# Designing a minibinder against a DUF3135 domain-containing protein

The target is a DUF3135 domain-containing protein from Rhodocyclales.

Target sequence: MADFDFDHWRRLAEQDPESYFRARHGAIERFIGAHSPAEAQRLRSLQAHIDCARAAAGTPVHALLAVSRMIETNLIALCEQGAALREATRRLDTIVTQLQGVERIR

Starting minibinder: DYELRKLVREVRRNKRMAKRLAFTQLLDLAEQYAELEKAQREAEEREEEPPEEEDEELEEDFEIIRALEKKIRRVLKRLRRYEEFVEEVERRQ

All structures and binding effects described here come from computation, not measurement.

## 1. E69K

What happens when E69K reverses a charge on the binder's second helix?

Result: The variant comes out ahead in the prediction and becomes the working design. Lysine lies against the target's F6, just as glutamate did, while binder L27 picks up a contact with target R24. The lysine forms no salt bridge, so its contacts leave the gain unexplained.

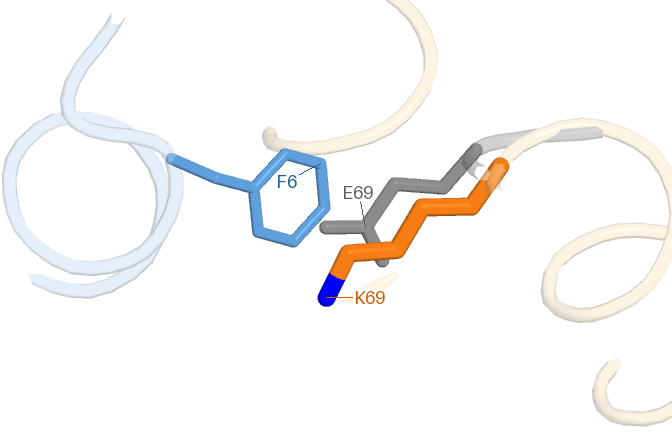
E69K beside target F6, with the old side chain in gray, the new one in orange and target residues in blue. Dashes in these pictures mark polar contacts in a single prediction; some don't hold up in repeat predictions, and the text doesn't count them.

## 2. L27I

Does the first helix distinguish leucine from its isomer in L27I?

Result: Predicted binding is much weaker, and leucine stays. Isoleucine still touches the target's F4, W9 and R24, but loses I28 and meets Y20 without the former backbone hydrogen bond. Binder E31 also loses target F21. Branching closer to the backbone may alter the fit here, though one comparison cannot establish a rule.

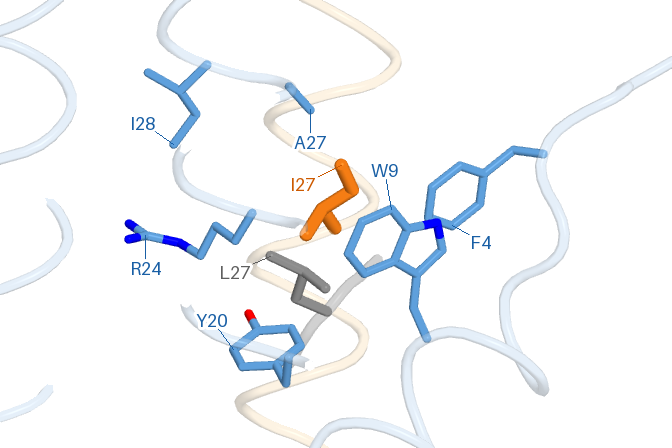
L27I among target F4, W9, Y20, R24, A27 and I28.

## 3. E31R and Q32I

How do two neighboring first-helix substitutions, E31R and Q32I, fare together?

Result: The pair is predicted to diminish binding and is set aside. Arginine touches the target's A13, Y20 and F21 but lacks glutamate's hydrogen bond to Y20. Isoleucine keeps glutamine's partners, target P60 and L64. A positive charge may be unwelcome in a region bearing target R24, but either substitution could be responsible.

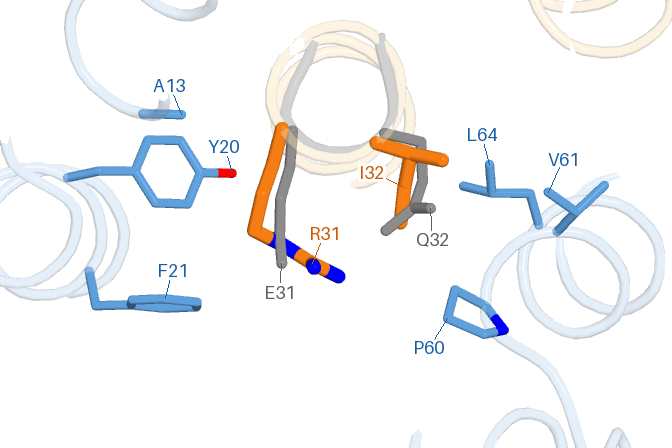
E31R and Q32I with target A13, Y20, F21, P60, V61 and L64.

## 4. R20L and K71F

What if R20L and K71F replace a positive charge on each helix with a hydrophobic group?

Result: Predicted binding is stronger, and both substitutions join the working design. Arginine lay among the target's I28, F31, L43 and L46, hydrogen-bonding to Q47. Leucine sits among F31, I32, L43 and L46, and binder T24 now bonds to Q47. Such nonpolar surroundings plausibly suit an uncharged side chain.

At binder position 71, phenylalanine rests against target I71, giving up lysine's salt bridge to E72 and hydrogen bond to S68. Binder Q25 now bonds to that serine, while binder E31 loses its bond to target Y20. The credit cannot be divided between the substitutions.

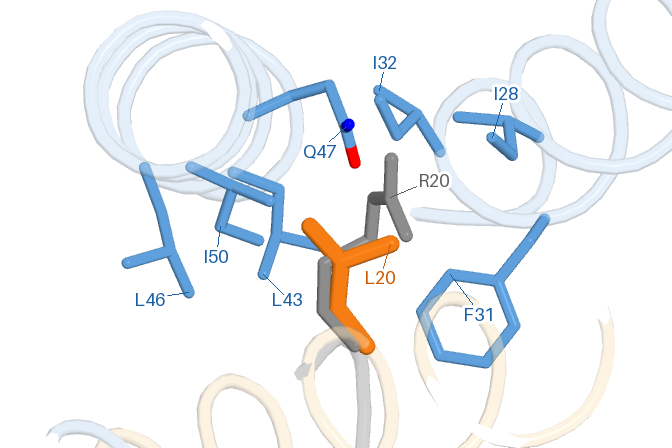
R20L among target I28, F31, I32, L43, L46, Q47 and I50.

## 5. Q25L

What comes of exchanging an amide for a hydrocarbon with Q25L, in the first helix?

Result: Predicted binding is about the same, so glutamine remains. Leucine keeps contact with the target's L64, V67, S68 and I71 but cannot make glutamine's hydrogen bonds to S68 and the L64 backbone. Added nonpolar contact, including binder T24 against target I50, may offset their loss.

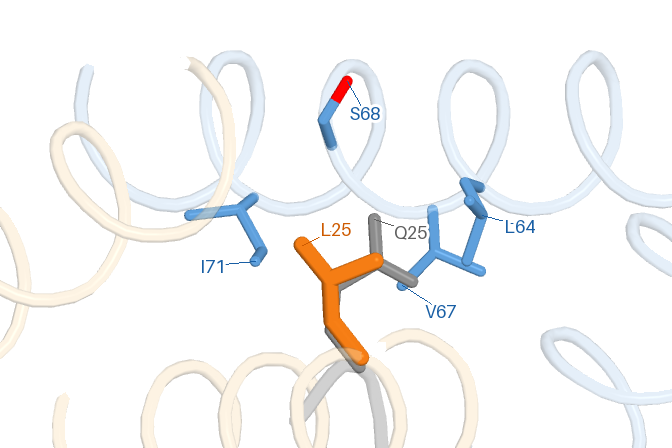
Q25L with target L64, V67, S68 and I71.

## 6. R16I and M17A

How does the first helix respond when R16I and M17A shorten adjacent side chains?

Result: The variant comes out level in the prediction and is not carried forward. Isoleucine keeps the target's H35 and reaches L43, but forfeits the salt bridge to E39. Alanine only grazes target L46, which methionine lay against. Either the original contacts contribute little, or gains and losses cancel.

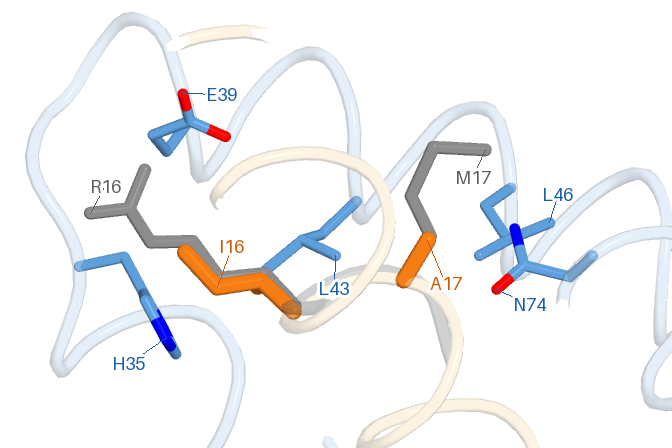
R16I and M17A near target H35, E39, L43, L46 and N74.

## 7. L27I and K38Q

What does L27I do in the current working design, accompanied by K38Q farther along the helix?

Result: Predicted binding hardly changes, and neither substitution is kept. Binder position 38 has no lasting target contact with either residue. Isoleucine again loses target I28, but this time the backbone hydrogen bond to target Y20 survives. That bond may matter to the contrast with variant 2, although positions 20, 38 and 71 of the binder also differ. Isoleucine's cost appears to depend on context.

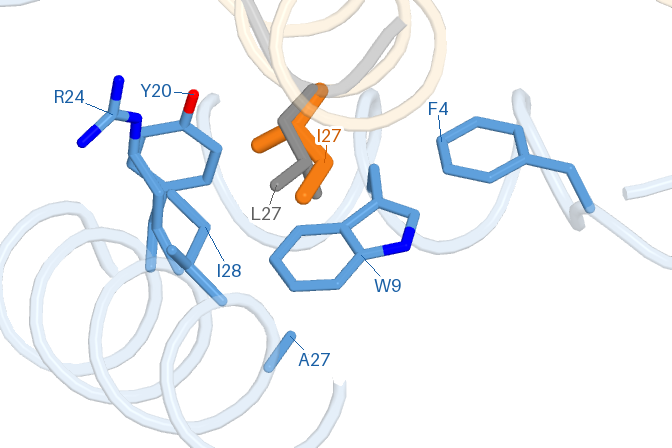
L27I with target F4, W9, Y20, R24, A27 and I28.

## 8. K6R

Does K6R, a swap of positive residues early in the first helix, make a difference?

Result: The prediction is essentially unchanged, and lysine stays. Neither side chain engages the target consistently, and the charge is preserved, so there is little for the interface to register.

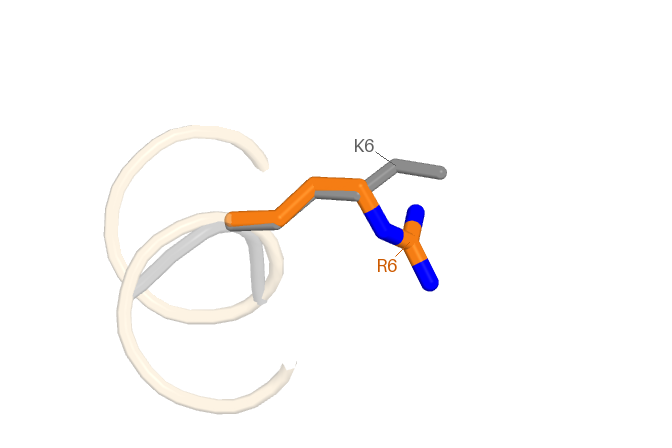
K6R, with no target residue close enough to be drawn.

## 9. A30L and R80M

What follows from A30L in the first helix together with R80M in the second?

Result: This variant falls far behind in the prediction and is dropped. Alanine sat against the target's F6, W9 and R10, and leucine extends to F4 and Y20 as well. Binder E31 gains polar links to target Y20 and R24, yet binder L20, F23 and L27 lose target I32, F31 and I28, respectively.

Leucine may be wedging the helix away from its hydrophobic partners. Binder R80 only brushed target A2, and methionine finds no regular partner. Crowding at position 30 is therefore the likelier cause, though it is not tested alone.

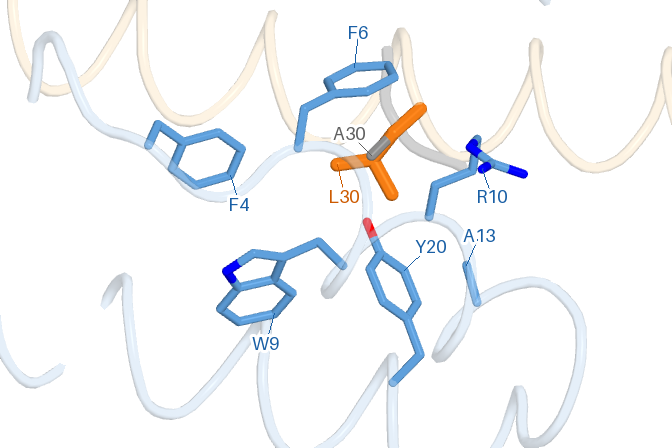
A30L among target F4, F6, W9, R10, A13 and Y20.

## 10. A18S and L26A

What is the effect of adding a hydroxyl with A18S while trimming the same helix with L26A?

Result: Predicted binding holds roughly steady, and the working design stands. Serine makes only glancing contact with the target's N74, L75 and L78, without alanine's backbone hydrogen bond to N74. Binder N14 also loses its bond to target Q81. At binder position 26, alanine still reaches target F4, suggesting that leucine's full length is dispensable.

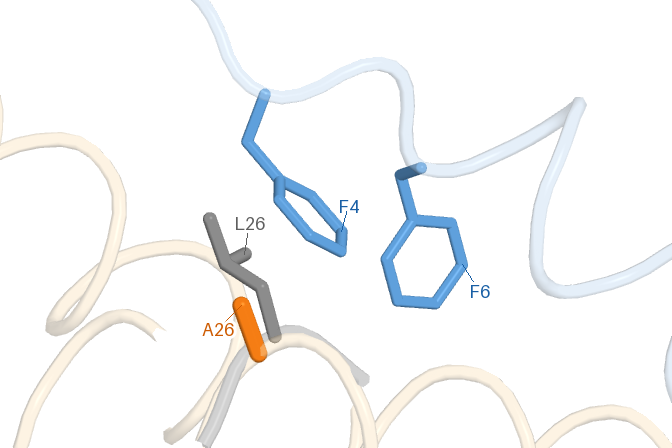
L26A beside target F4 and F6.

## 11. L4I and V11I

How do two isoleucines, L4I and V11I, perform near the binder's amino terminus?

Result: The variant is about even in the prediction and is not adopted. Binder I4 adds target L92 to L85 and A88, while I11 keeps valine's partners, target L78, Q81 and L85. Binder Y82 gains a hydrogen bond to the target's C79 backbone, but binder A18 and L21 lose target N74. Contacts seem to be redistributed without net benefit.

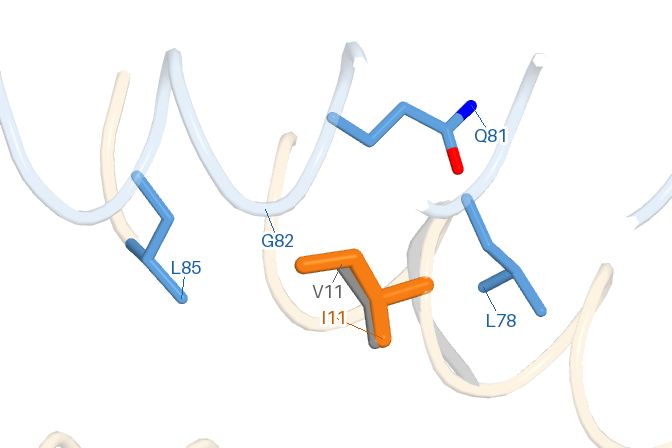
V11I with target L78, Q81, G82 and L85.

## 12. V11I

What does V11I do by itself?

Result: Predicted binding again stays about the same, so valine remains. Isoleucine meets the same target residues, and the gain at C79 and losses at N74 recur, tying those shifts to V11I. Binder L4 also loses target L85. The extra carbon appears to be accommodated without advantage.

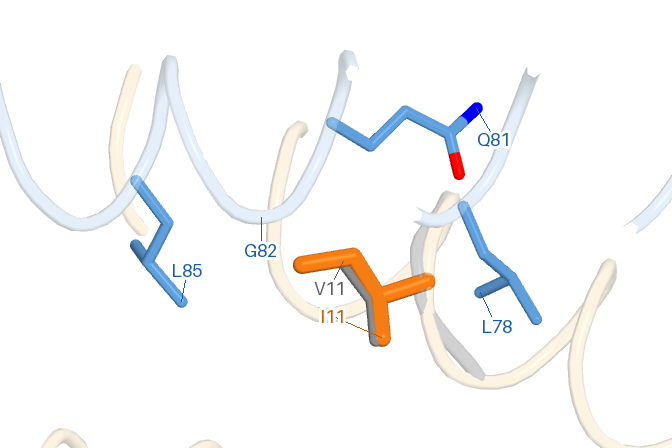
V11I on its own beside target L78, Q81, G82 and L85.

## 13. Y82F

What happens when Y82F removes a hydroxyl from the second helix?

Result: There is no appreciable change in predicted binding, and tyrosine is retained. Phenylalanine stays against the target's L78 and also touches C79. The tyrosine has no hydrogen bond to the target in the working design, so its ring probably supplies what this position contributes.

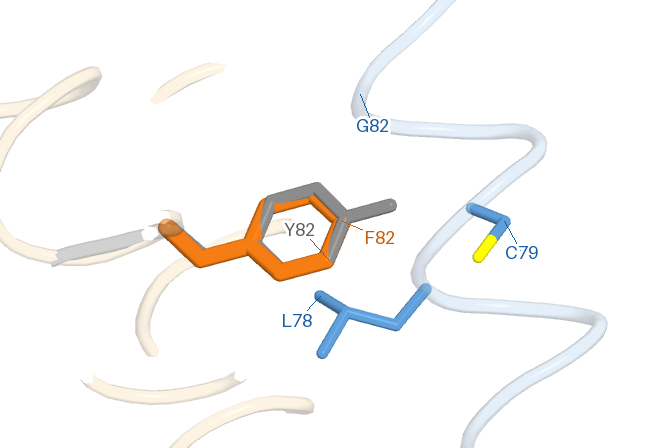
Y82F with target L78, C79 and G82.

## 14. L4F and A22L

How does the design respond to larger first-helix side chains, L4F and A22L?

Result: Predicted binding is weaker, and both are discarded. Phenylalanine adds target L92 to L85 and A88, and leucine presses against target I71, which alanine only skimmed. Binder Y82 gains hydrogen bonds to the target backbone. However, binder V8, V11 and A18 lose contacts with target L85, L78 and N74, respectively. The added bulk may shift the helix, but which substitution does so is unresolved.

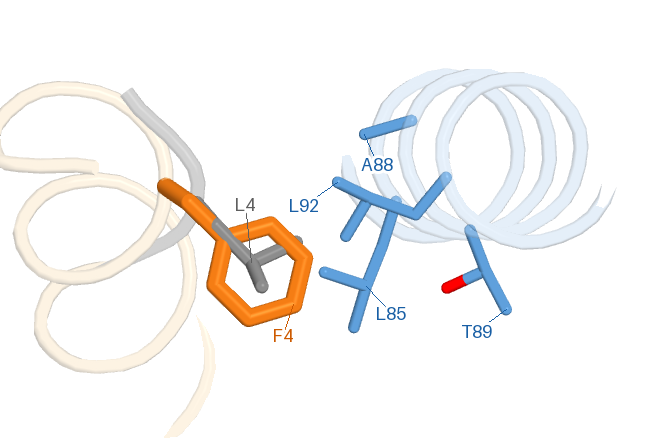
L4F near target L85, A88, T89 and L92.

## 15. L20H

What does a polar ring, introduced by L20H, do in the first helix?

Result: The prediction puts this variant on a par with the working design, which keeps leucine. Histidine preserves contact with the target's F31, I32, L43 and L46 and hydrogen-bonds to Q47, while binder T24 loses its bond there. The site apparently accepts more than pure hydrocarbon, perhaps because histidine is usually uncharged and has Q47 as a partner.

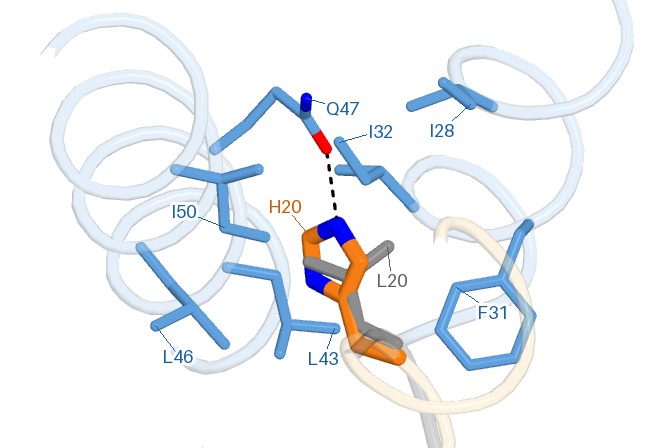
L20H among target I28, F31, I32, L43, L46, Q47 and I50.

## 16. Y33N and L79M

What comes of pairing Y33N in the first helix with L79M in the second?

Result: Predicted binding is little altered, and neither substitution is taken up. Asparagine touches the target's F6 and R10 as tyrosine did, suggesting that the ring is not essential. Methionine makes fuller contact with target L78 than leucine did, and binder F71 gains target L75. Small opposing effects remain possible.

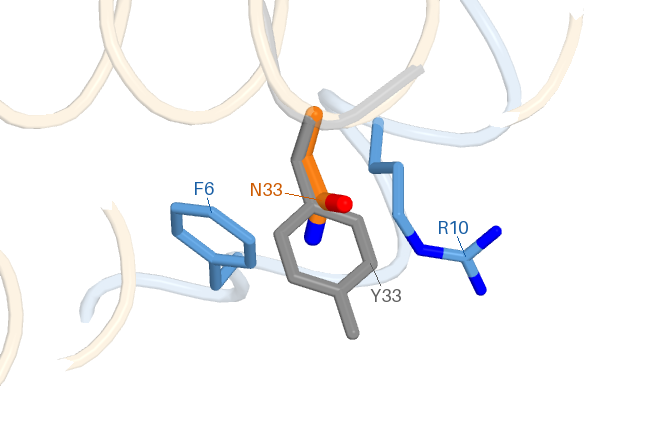
Y33N beside target F6 and R10.

## 17. F71W

Does enlarging a second-helix aromatic ring with F71W change anything?

Result: The two designs are about equal in the prediction, and phenylalanine stays. Tryptophan keeps the contact with target I71 and adds S68. There seems to be room for the larger ring, but little reward for it.

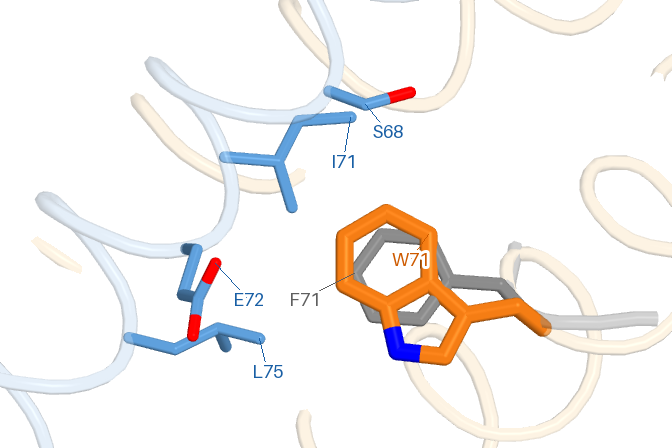
F71W with target S68, I71, E72 and L75.

## The resulting design

The best design overall is variant 4, carrying R20L, E69K and K71F. Its predicted binding is much stronger than that of the starting design, and its interface is modelled with confidence.

Final sequence: DYELRKLVREVRRNKRMAKLLAFTQLLDLAEQYAELEKAQREAEEREEEPPEEEDEELEEDFEIIRALKKFIRRVLKRLRRYEEFVEEVERRQ

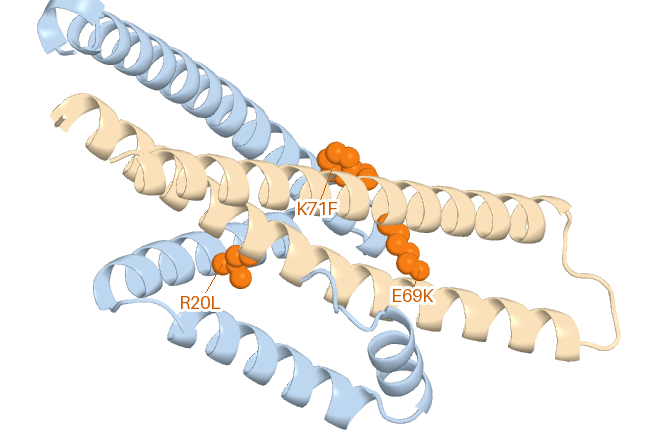
The whole final complex, with the target in pale blue, the binder in pale orange and side chains that differ from the start as orange spheres.

## What this target wants from a binder

The predictions favor a long, largely hydrophobic face, supplied mostly by the binder's first helix. Binder L4, L7, V8 and V11 cover the target surface from L78 to A88. Binder L20 and L21 meet the patches around target L43, L46 and I50, while binder F23 and L27 engage target F4 and I28. Polar partners complete the modelled interface, including binder T24 with target Q47 and binder D28 with target R24 and R54, though their individual worth is untested.

Among the positions varied, the predictions favor lysine over glutamate at binder position 69. They also favor leucine or histidine at 20 combined with an aromatic ring at 71, over the original positive pair. Leucine is the safer choice at 27, and small alanine at 30. Binder positions 11, 25 and 82 tolerate the alternatives tried.

The predictions argue against A30L with R80M, L4F with A22L, and E31R with Q32I. A larger side chain can touch more of this target and still lower predicted binding, so judge each substitution by what happens along the whole helix.